Side-chain swaps in a minibinder against an ABC transporter subunit

The target was the ATP-binding protein of a branched-chain amino acid transport system from Actinomycetota, possibly just one domain of it. Its site was a patch of helices and loops beside a short strand, with nonpolar side chains bordered by arginines and glutamates.

Target sequence: MLEIDSVDTYYGSSQILHGTSLSVGEGEVVGLLGRNGMGKSTLVHTVAGLLKPRRGQVTFRGRRISSLAAERISRLGMSLVPQGHRIFPSLTVRENFRIASRRVGDRDWTADEVLEYFPALRERWSVPAGKLSGGQQQMLAMGRAMVCNGKLMLLDEPTEGLDPQTVGRMGEAIDELRRRGTSALLVEQKVGFTLERVDRALILSRGQVIYETDRPQLLRADTQTLRRLIGVSSAHEADGSRAIADENESPVG

Starting minibinder, 67 residues: MKKFTFEELIVVFIRGAADGLTVKEAAKKNGVSKSTVKKFKKQLKEGLKEMKLPDIQLAILILDYLN

The two are predicted to dock like this:
């Protein structure tokens, strides 16, 4: 489905991705964990065609996409739920769904089906999106991505800043996408939320994948261990001048 | 003579797409010249490249509609 092979990506003059490699299989949901500033959004933007990698390749559905424009990649069957809640405030919920709706096959998401997961949007169908709460704006961003009927969904911290009920609704929508065989890359900081609904989990730190599990290992994995690995990544960033290697070369190992 | 802000053009073409209009029909209905459409498309491409747009998901969809 998606293959990222040894990708170097810059943001301005700073290199953010350092030979980054990962894959997403057909019908597979992959979690990408890490703290802010570790390169997660840069990876999503590289895959979506918003940033061009300086080196390496991105392949989507057997096609090299590393040099394609973002709207071209989107038409090939990639949809994006970007980080944040910024939307065009004067457009109605209906207008947001209408431009996003695509027909791809026999089992396409309809707006009516998506609105079953997000009934607050049905109630506000003709309301300008700027009058929605932040949680409702995030439901709209998710719903727009669903009606695109892409083969792969990129989810960039879709639960950030949301209340527990809205996080629950987002989780239910992701679980249904997985059940329908939609592939996804789920980028998150919430370890528990992510591990409940992915087939594999990766940790990104300083532009590199430093850890990978699979589904059997997830069932046995200590979530405290994964949280420590994320915390160690942040500690290394904050204390980059110190020799942390002694902690990693304990006699136990 | 009529000048359009970037945000006004976003609204014009999203509403045109939502109503099933072609780009030409939406532009004509709202008094948007061919040169303004061409400039708007360039602004969208540059805004996506520079990561300066507020709603990048929707900007991608508009750019697809304009093509």
């Amino acid at each position: 489905m998606l293959e990222i092979d040894s990708v170097d990506t810059y943001y301005g003059s700073s290199q953010i991705l350092h030979g980054t490699s990962l894959s997403v299989g057909e019908g597979e949901v992959v979690g990408l964990l890490g703290r802010n500033g570790m390169g997660k959004s840069t990876l999503v933007h590289t895959v979506a065609g918003l940033l061009k990698p300086r080196r390496g390749q991105v392949t989507f559905r057997g096609r090299r996409i590393s040099s394609l424009a973002a709207e071209r990649i989107s038409r090939l069957g990639m949809s994006l739920v970007p980080q944040g809640h910024r939307i065009f405030p004067s457009l109605t919920v209906r207008e947001n769904f209408r431009i996003a709706s695509r027909r791809v096959g026999d089992r396409d998401w309809t707006a009516d089906e998506v609105l079953e997961y997000f009934p607050a949007l049905r109630e506000r169908w003709s309301v300008p999106a700027g009058k929605l709460s932040g949680g409702q704006q995030q439901m709209l961003a998710m719903g727009r991505a669903m009606v695109c009927n892409g083969k792969l969904m990129l989810l960039d911290e879709p639960t950030e800043g949301l209340d527990p009920q809205t996080v629950g609704r987002m989780g239910e929508a992701i679980d249904e996408l997985r059940r329908r065989g939609t592939s996804a890359l789920l980028v998150e900081q919430k370890v528990g939320f992510t591990l409940e609904r992915v087939d594999r989990a990766l940790i990104l730190s300083r532009g590199q994948v430093i850890y990978e599990t699979d589904r059997p290992q997830l069932l046995r994995a200590d979530t405290q261990t994964l949280r420590r690995l994320i915390g160690v990544s942040s500690a290394h960033e904050a204390d980059g001048s110190r020799a942390i290697a002694d902690e990693n070369e304990s006699p136990v190992g | 003579m009529k000048k359009f802000t970037f945000e006004e053009l976003i609204v014009v073409f999203i509403r045109g797409a939502a109503d099933g209009l072609t780009v030409k029909e939406a532009a004509k209905k709202n008094g948007v010249s061919k040169s303004t459409v061409k400039k708007f498309k360039k602004q969208l491409k540059e805004g996506l490249k520079e990561m300066k747009l507020p709603d990048i998901q929707l900007a991608i969809l508009i750019l697809d509609y304009l093509n």

At the start, the binder's first helix lay against target L91, E95 and I99, its third helix touched target L50, and the following loop and fourth helix covered target F88, R144 and E71. Every structure and outcome here is a computed prediction, and none was measured in a lab. Each variant was built on the best design so far, called the template, and compared with it. Residues belong to the binder unless marked as the target's.

The first variant was K49Y/L58A. K49, in the third helix, only grazed target L50, while L58, in the fourth, rested against target F88 and R144. Predicted binding was stronger, and the pair became the template. Y49 packed against target L50 and A70 and hydrogen bonded to target E71 and the A70 backbone, while A58 touched only target F88. Tyrosine offers both a flat nonpolar face and a polar tip, which may suit this mixed surface, but this variant could not divide the credit between the swaps.

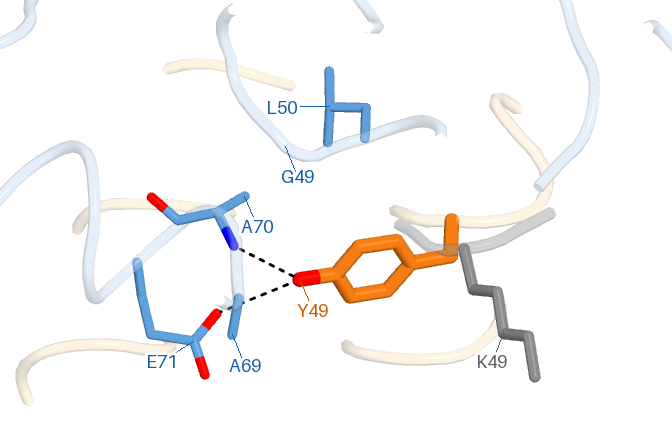
K49Y near target L50, A70 and E71, with the old side chain in gray, the new one in orange and target residues in blue. Dashes in these pictures mark polar contacts in a single prediction; the description keeps to bonds found in a majority of the models.

D55W altered the loop before the fourth helix. D55 lay against target R86, I87 and F88, with a hydrogen bond to the F88 backbone and a salt bridge to target R144. The swap was predicted to be deleterious. Tryptophan still touched target I87 and F88 but made neither polar interaction, and P54 and A58 lost contact with target F88. A large ring was probably a poor substitute for a compact, charged group.

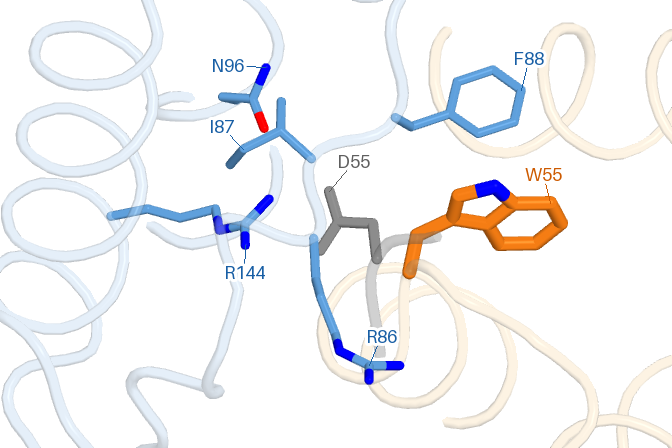
D55W with target R86, I87, F88 and R144.

In the fourth helix, L61H replaced a leucine that sat against target I99 and A100. Predicted binding was about the same, so the template stayed. Histidine kept only the contact with target A100, while Q57 gained packing and a hydrogen bond at target A141. The loss and the gain may have offset each other.

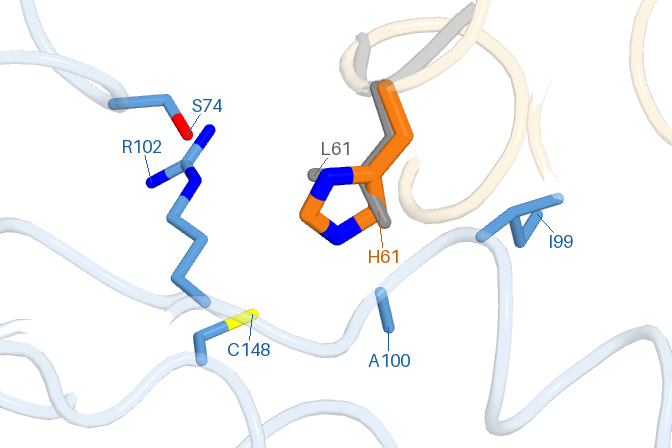
L61H beside target I99, A100 and C148.

A17K lengthened a first-helix residue that hardly reached target I99. This was predicted to be beneficial, and K17 joined the template. The lysine packed against target I99 without forming a salt bridge. Most of a lysine side chain is hydrocarbon, so it can plausibly cover a nonpolar neighbor while keeping its charge in water.

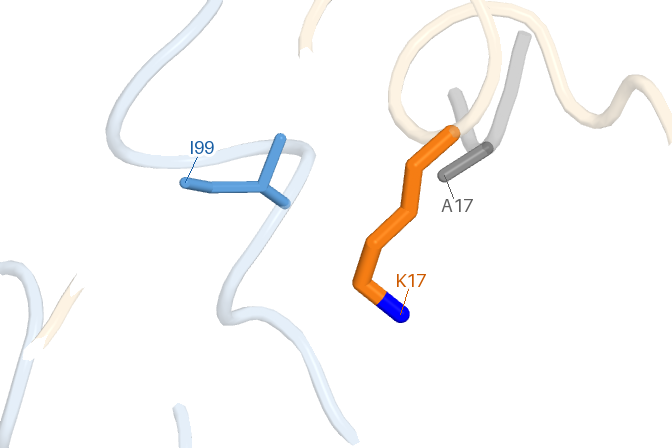
A17K next to target I99.

A58L restored the original leucine where alanine touched target F88. Binding was predicted to be weaker, and A58 was kept. Leucine reached target R144 again and K17 gained a hydrogen bond to the target I99 backbone, but Q57 lost contact with target A145. In this template, the extra bulk may have disturbed the seating of the fourth helix. The reversal also suggested that alanine had contributed to the earlier gain from K49Y/L58A.

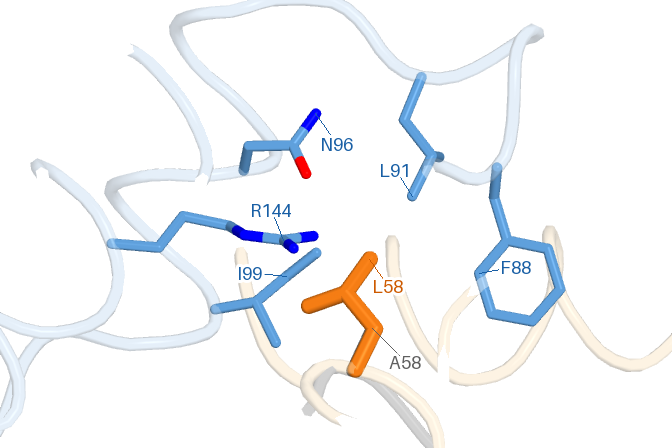
A58L among target F88, L91, I99 and R144.

K17I put a branched nonpolar residue in place of the lysine lying on target I99. The predicted effect was deleterious. Isoleucine touched target I99 too, but R15 no longer packed against target E95, and Q57 lost a hydrogen bond to the target L80 backbone. Since lysine had outdone both alanine and isoleucine, reach and flexibility probably mattered more here than hydrophobicity alone.

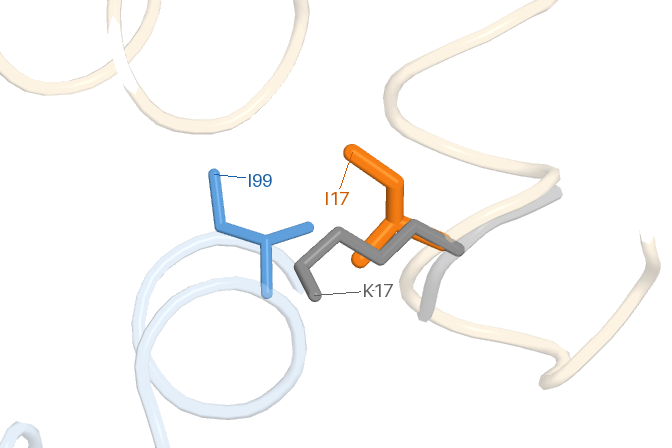
K17I and target I99.

L48P changed a third-helix leucine that packed against target L50. Predicted binding was much weaker. Proline scarcely met target L50, and the neighboring Y49 left target A70 and E71 for target Y11, H45 and L51. Proline lacks the backbone NH that a helix needs for hydrogen bonding, so local distortion may have compounded the loss of nonpolar contact.

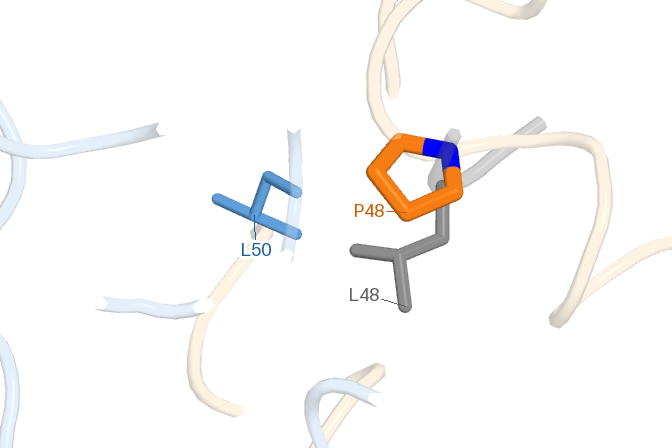
L48P next to target L50.

L48D/I60V combined a swap at the same leucine, on target L50, with one at a fourth-helix isoleucine resting on target A70 and E71. The pair was predicted to be strongly deleterious. Both new residues kept those partners, but Y49 lost its hydrogen bonds and M51 came away from target L50. A carboxylate is costly to place against a leucine, which makes L48D the likelier cause, although the smaller valine may also have contributed.

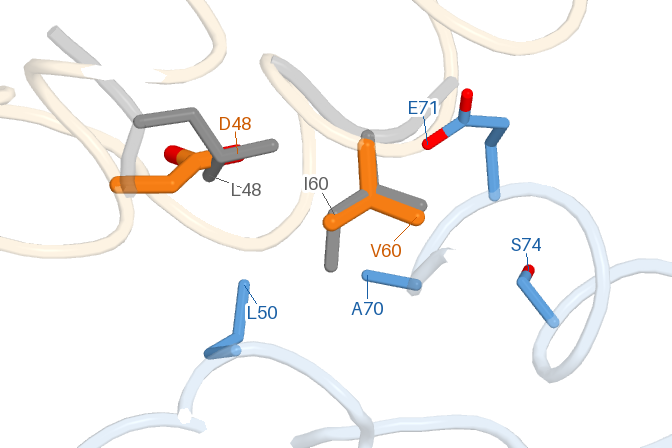
L48D/I60V with target L50, A70 and E71.

Next came L61Y/N67K. L61 touched target I99 and A100, and N67, at the end of the chain, hydrogen bonded to target E71. Predicted binding was weaker. Tyrosine kept the leucine's partners and also reached target C148, but lysine gave up the hydrogen bond and brought a positive charge close to target R75. Repulsion there was a plausible cause, though crowding by the tyrosine could not be excluded.

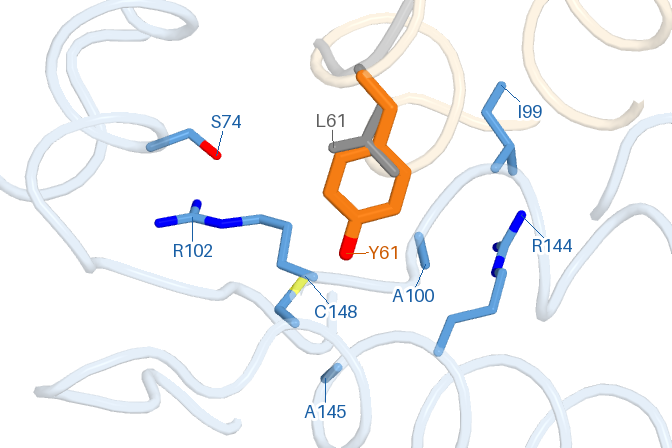
L61Y near target I99, A100 and C148.

D55A removed the carboxylate from the loop residue that paired with target R144 and hydrogen bonded to the target F88 backbone. The result was far weaker predicted binding. Alanine stayed against target I87 and F88 but made neither polar interaction. With a small and a large replacement both faring poorly, the likely explanation was the missing carboxylate more than side-chain size.

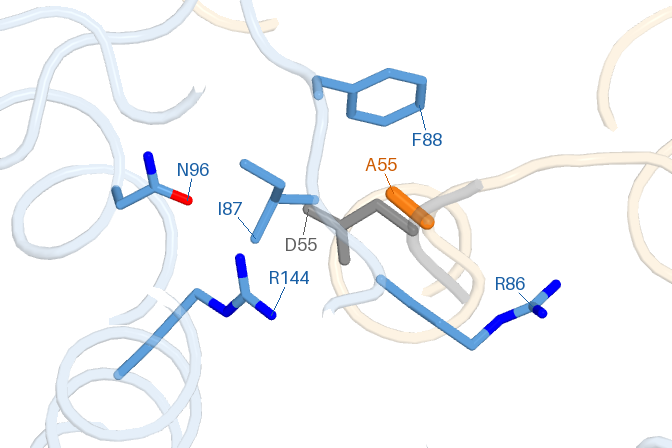
D55A among target I87, F88 and R144.

I14G removed a first-helix side chain that packed against target L91 and I99. The swap was predicted to be beneficial and was carried into the template. Glycine made little contact itself, but I10 now reached target L91, V11 met target S90, and K17 hydrogen bonded to the target I99 backbone. Q57 lost hydrogen bonds to target L80 and R144. Glycine usually destabilizes a helix, yet here the freed space may have let the helix settle more favorably on the target.

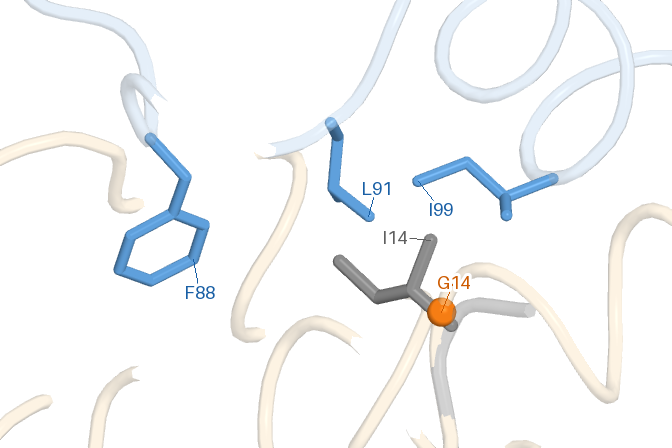
I14G facing target F88, L91 and I99.

I60W/N67D replaced the isoleucine on target A70 and E71 and the asparagine bonded to target E71. Binding was predicted to weaken. Tryptophan spread across target A48, A70, S74, S79 and L80, and aspartate formed a salt bridge with target R75, while Q57 lost contact with target P82. The new contacts looked favorable and did not explain the result, though the large ring may have displaced its helix.

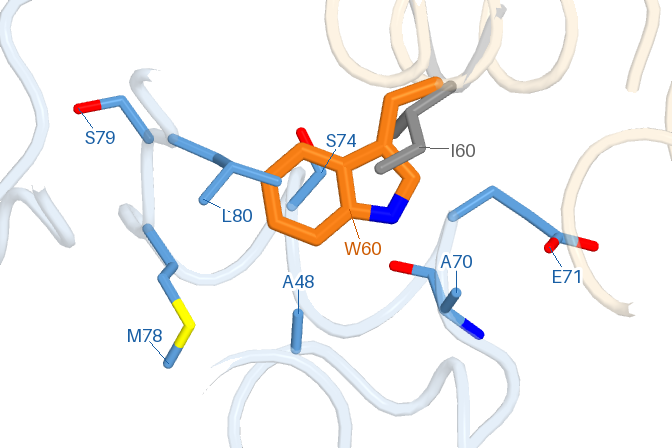
I60W with target A48, A70, S74, S79 and L80.

D64Y exchanged a fourth-helix aspartate that formed a salt bridge with target R75. This was predicted to be neutral, and D64 stayed. Tyrosine packed against the same arginine and hydrogen bonded to it, apparently making up for the lost charge pairing.

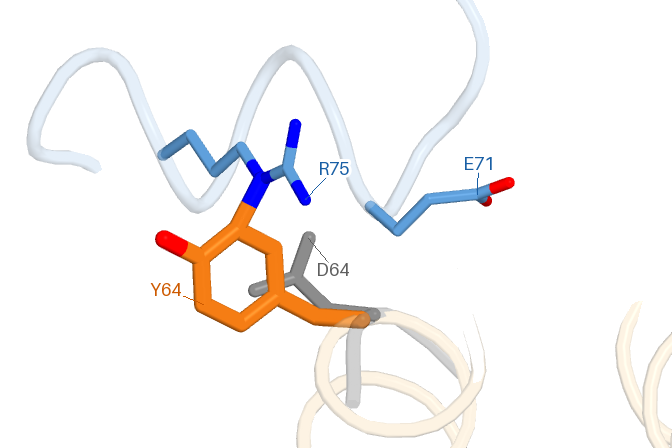
D64Y beside target E71 and R75.

D64N put an amide in place of that same salt-bridging carboxylate. Predicted binding was again essentially unchanged, and the swap was not kept. Asparagine packed against target E71 and R75, hydrogen bonding to the backbone of the former and to the latter. K45 gained a salt bridge to target E71 as N67 lost its hydrogen bond there. This polar region seemed to accept several comparable arrangements.

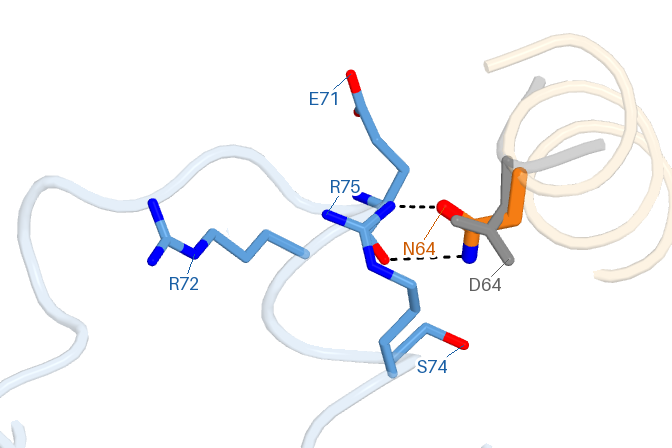
D64N beside target E71, S74 and R75.

G14F/D55S changed the glycine that barely reached target L91 and I99, along with the aspartate bonded to target F88 and R144. Together they were predicted to be highly deleterious. Phenylalanine contacted target F88, L91 and I99, but I10 and V11 lost the contacts gained with glycine. Serine hydrogen bonded to target R144, without the salt bridge or the bond to the target F88 backbone. Earlier single swaps made both changes suspect, and their shares could not be separated.

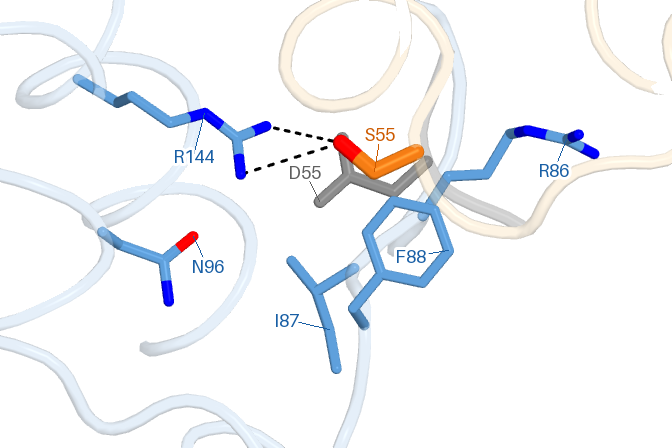
D55S with target I87, F88 and R144.

In Y49L/A59K, the outgoing tyrosine packed against target L50 and A70 and hydrogen bonded to target A70 and E71, while the fourth-helix alanine touched target F88. Predicted binding was weaker than the template's. Leucine only brushed target L50, lysine remained against target F88, and I10 and V11 lost their contacts with target L91 and S90. The loss of the tyrosine's contacts may have mattered, but so might a long, charged residue beside the target's aromatic ring.

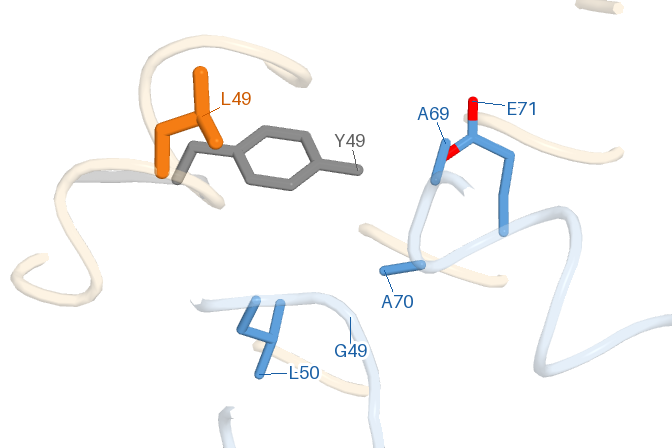
Y49L near target L50, A70 and E71.

A58L/D64A enlarged the alanine on target F88 and shortened the aspartate paired with target R75. The combination was predicted to be neutral and was not adopted. Leucine touched target F88, I99 and R144, and A64 hydrogen bonded to target R75 through its own backbone, while I10, K17 and A18 each lost an interaction. A58L alone had been unfavorable on the earlier template, so either the space opened by G14 or the accompanying swap may have offset its cost.

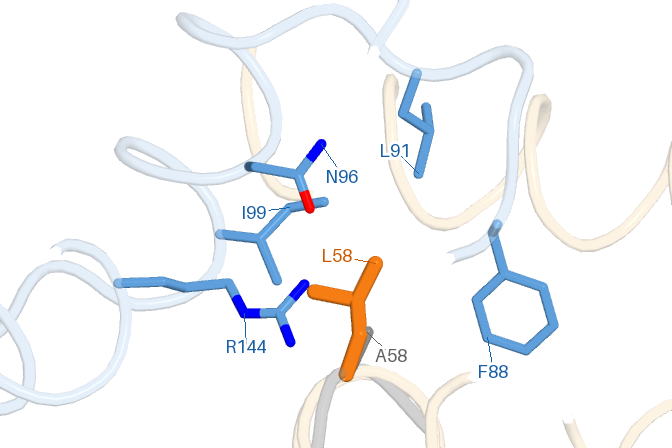
A58L surrounded by target F88, L91, I99 and R144.

Y49E/I56L replaced the tyrosine spanning target L50, A70 and E71 and a fourth-helix isoleucine packed on target L80 and P82. Predicted binding hardly changed, leaving the template in place. Glutamate only grazed target L50, and leucine made slight contact with target H45, L50 and L80. These sparser contacts did not explain the outcome, which showed that Y49 was not indispensable in the predictions.

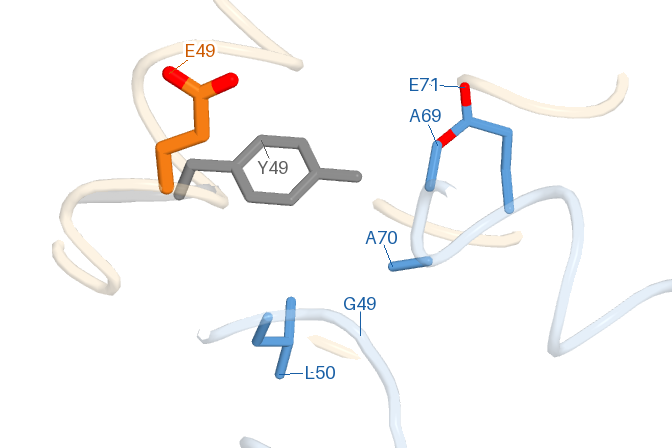
Y49E near target L50, A70 and E71.

The best design overall carried I14G/A17K/K49Y/L58A. Its predicted binding was far stronger than that of the starting design, and its interface was modelled with confidence.

Final sequence: MKKFTFEELIVVFGRGKADGLTVKEAAKKNGVSKSTVKKFKKQLKEGLYEMKLPDIQAAILILDYLN

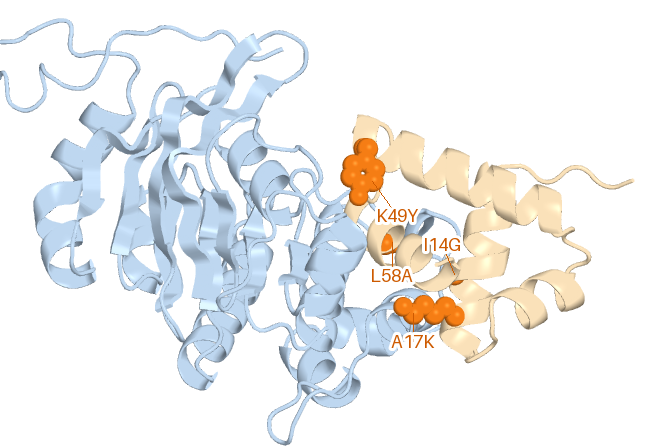
The final complex, with the target in pale blue, the binder in pale orange and side chains that differ from the start as orange spheres.

Against this target, the predictions most clearly favored aspartate at binder position 55, pairing with target R144 and the F88 backbone, and leucine at 48, covering target L50. Along the first helix they favored glycine at 14 and a long, flexible lysine at 17 against target I99. Alanine at 58 suited target F88, although leucine was tolerated in one combination. Tyrosine at 49 linked target L50, A70 and E71, but the evidence for needing it was mixed. Position 61 accepted leucine or histidine, and position 64, facing target R75, did not require a negative charge.

The predictions argued against removing the carboxylate at 55, placing proline at 48 or shortening 17 to isoleucine. Less certainly, because the swaps came in pairs, they disfavored aspartate at 48, phenylalanine at 14, tryptophan at 60 and lysine at 67 near target R75. Overall they favored a preserved charged anchor and side chains sized to their space, and added bulk or extra contacts alone did not reliably strengthen predicted binding.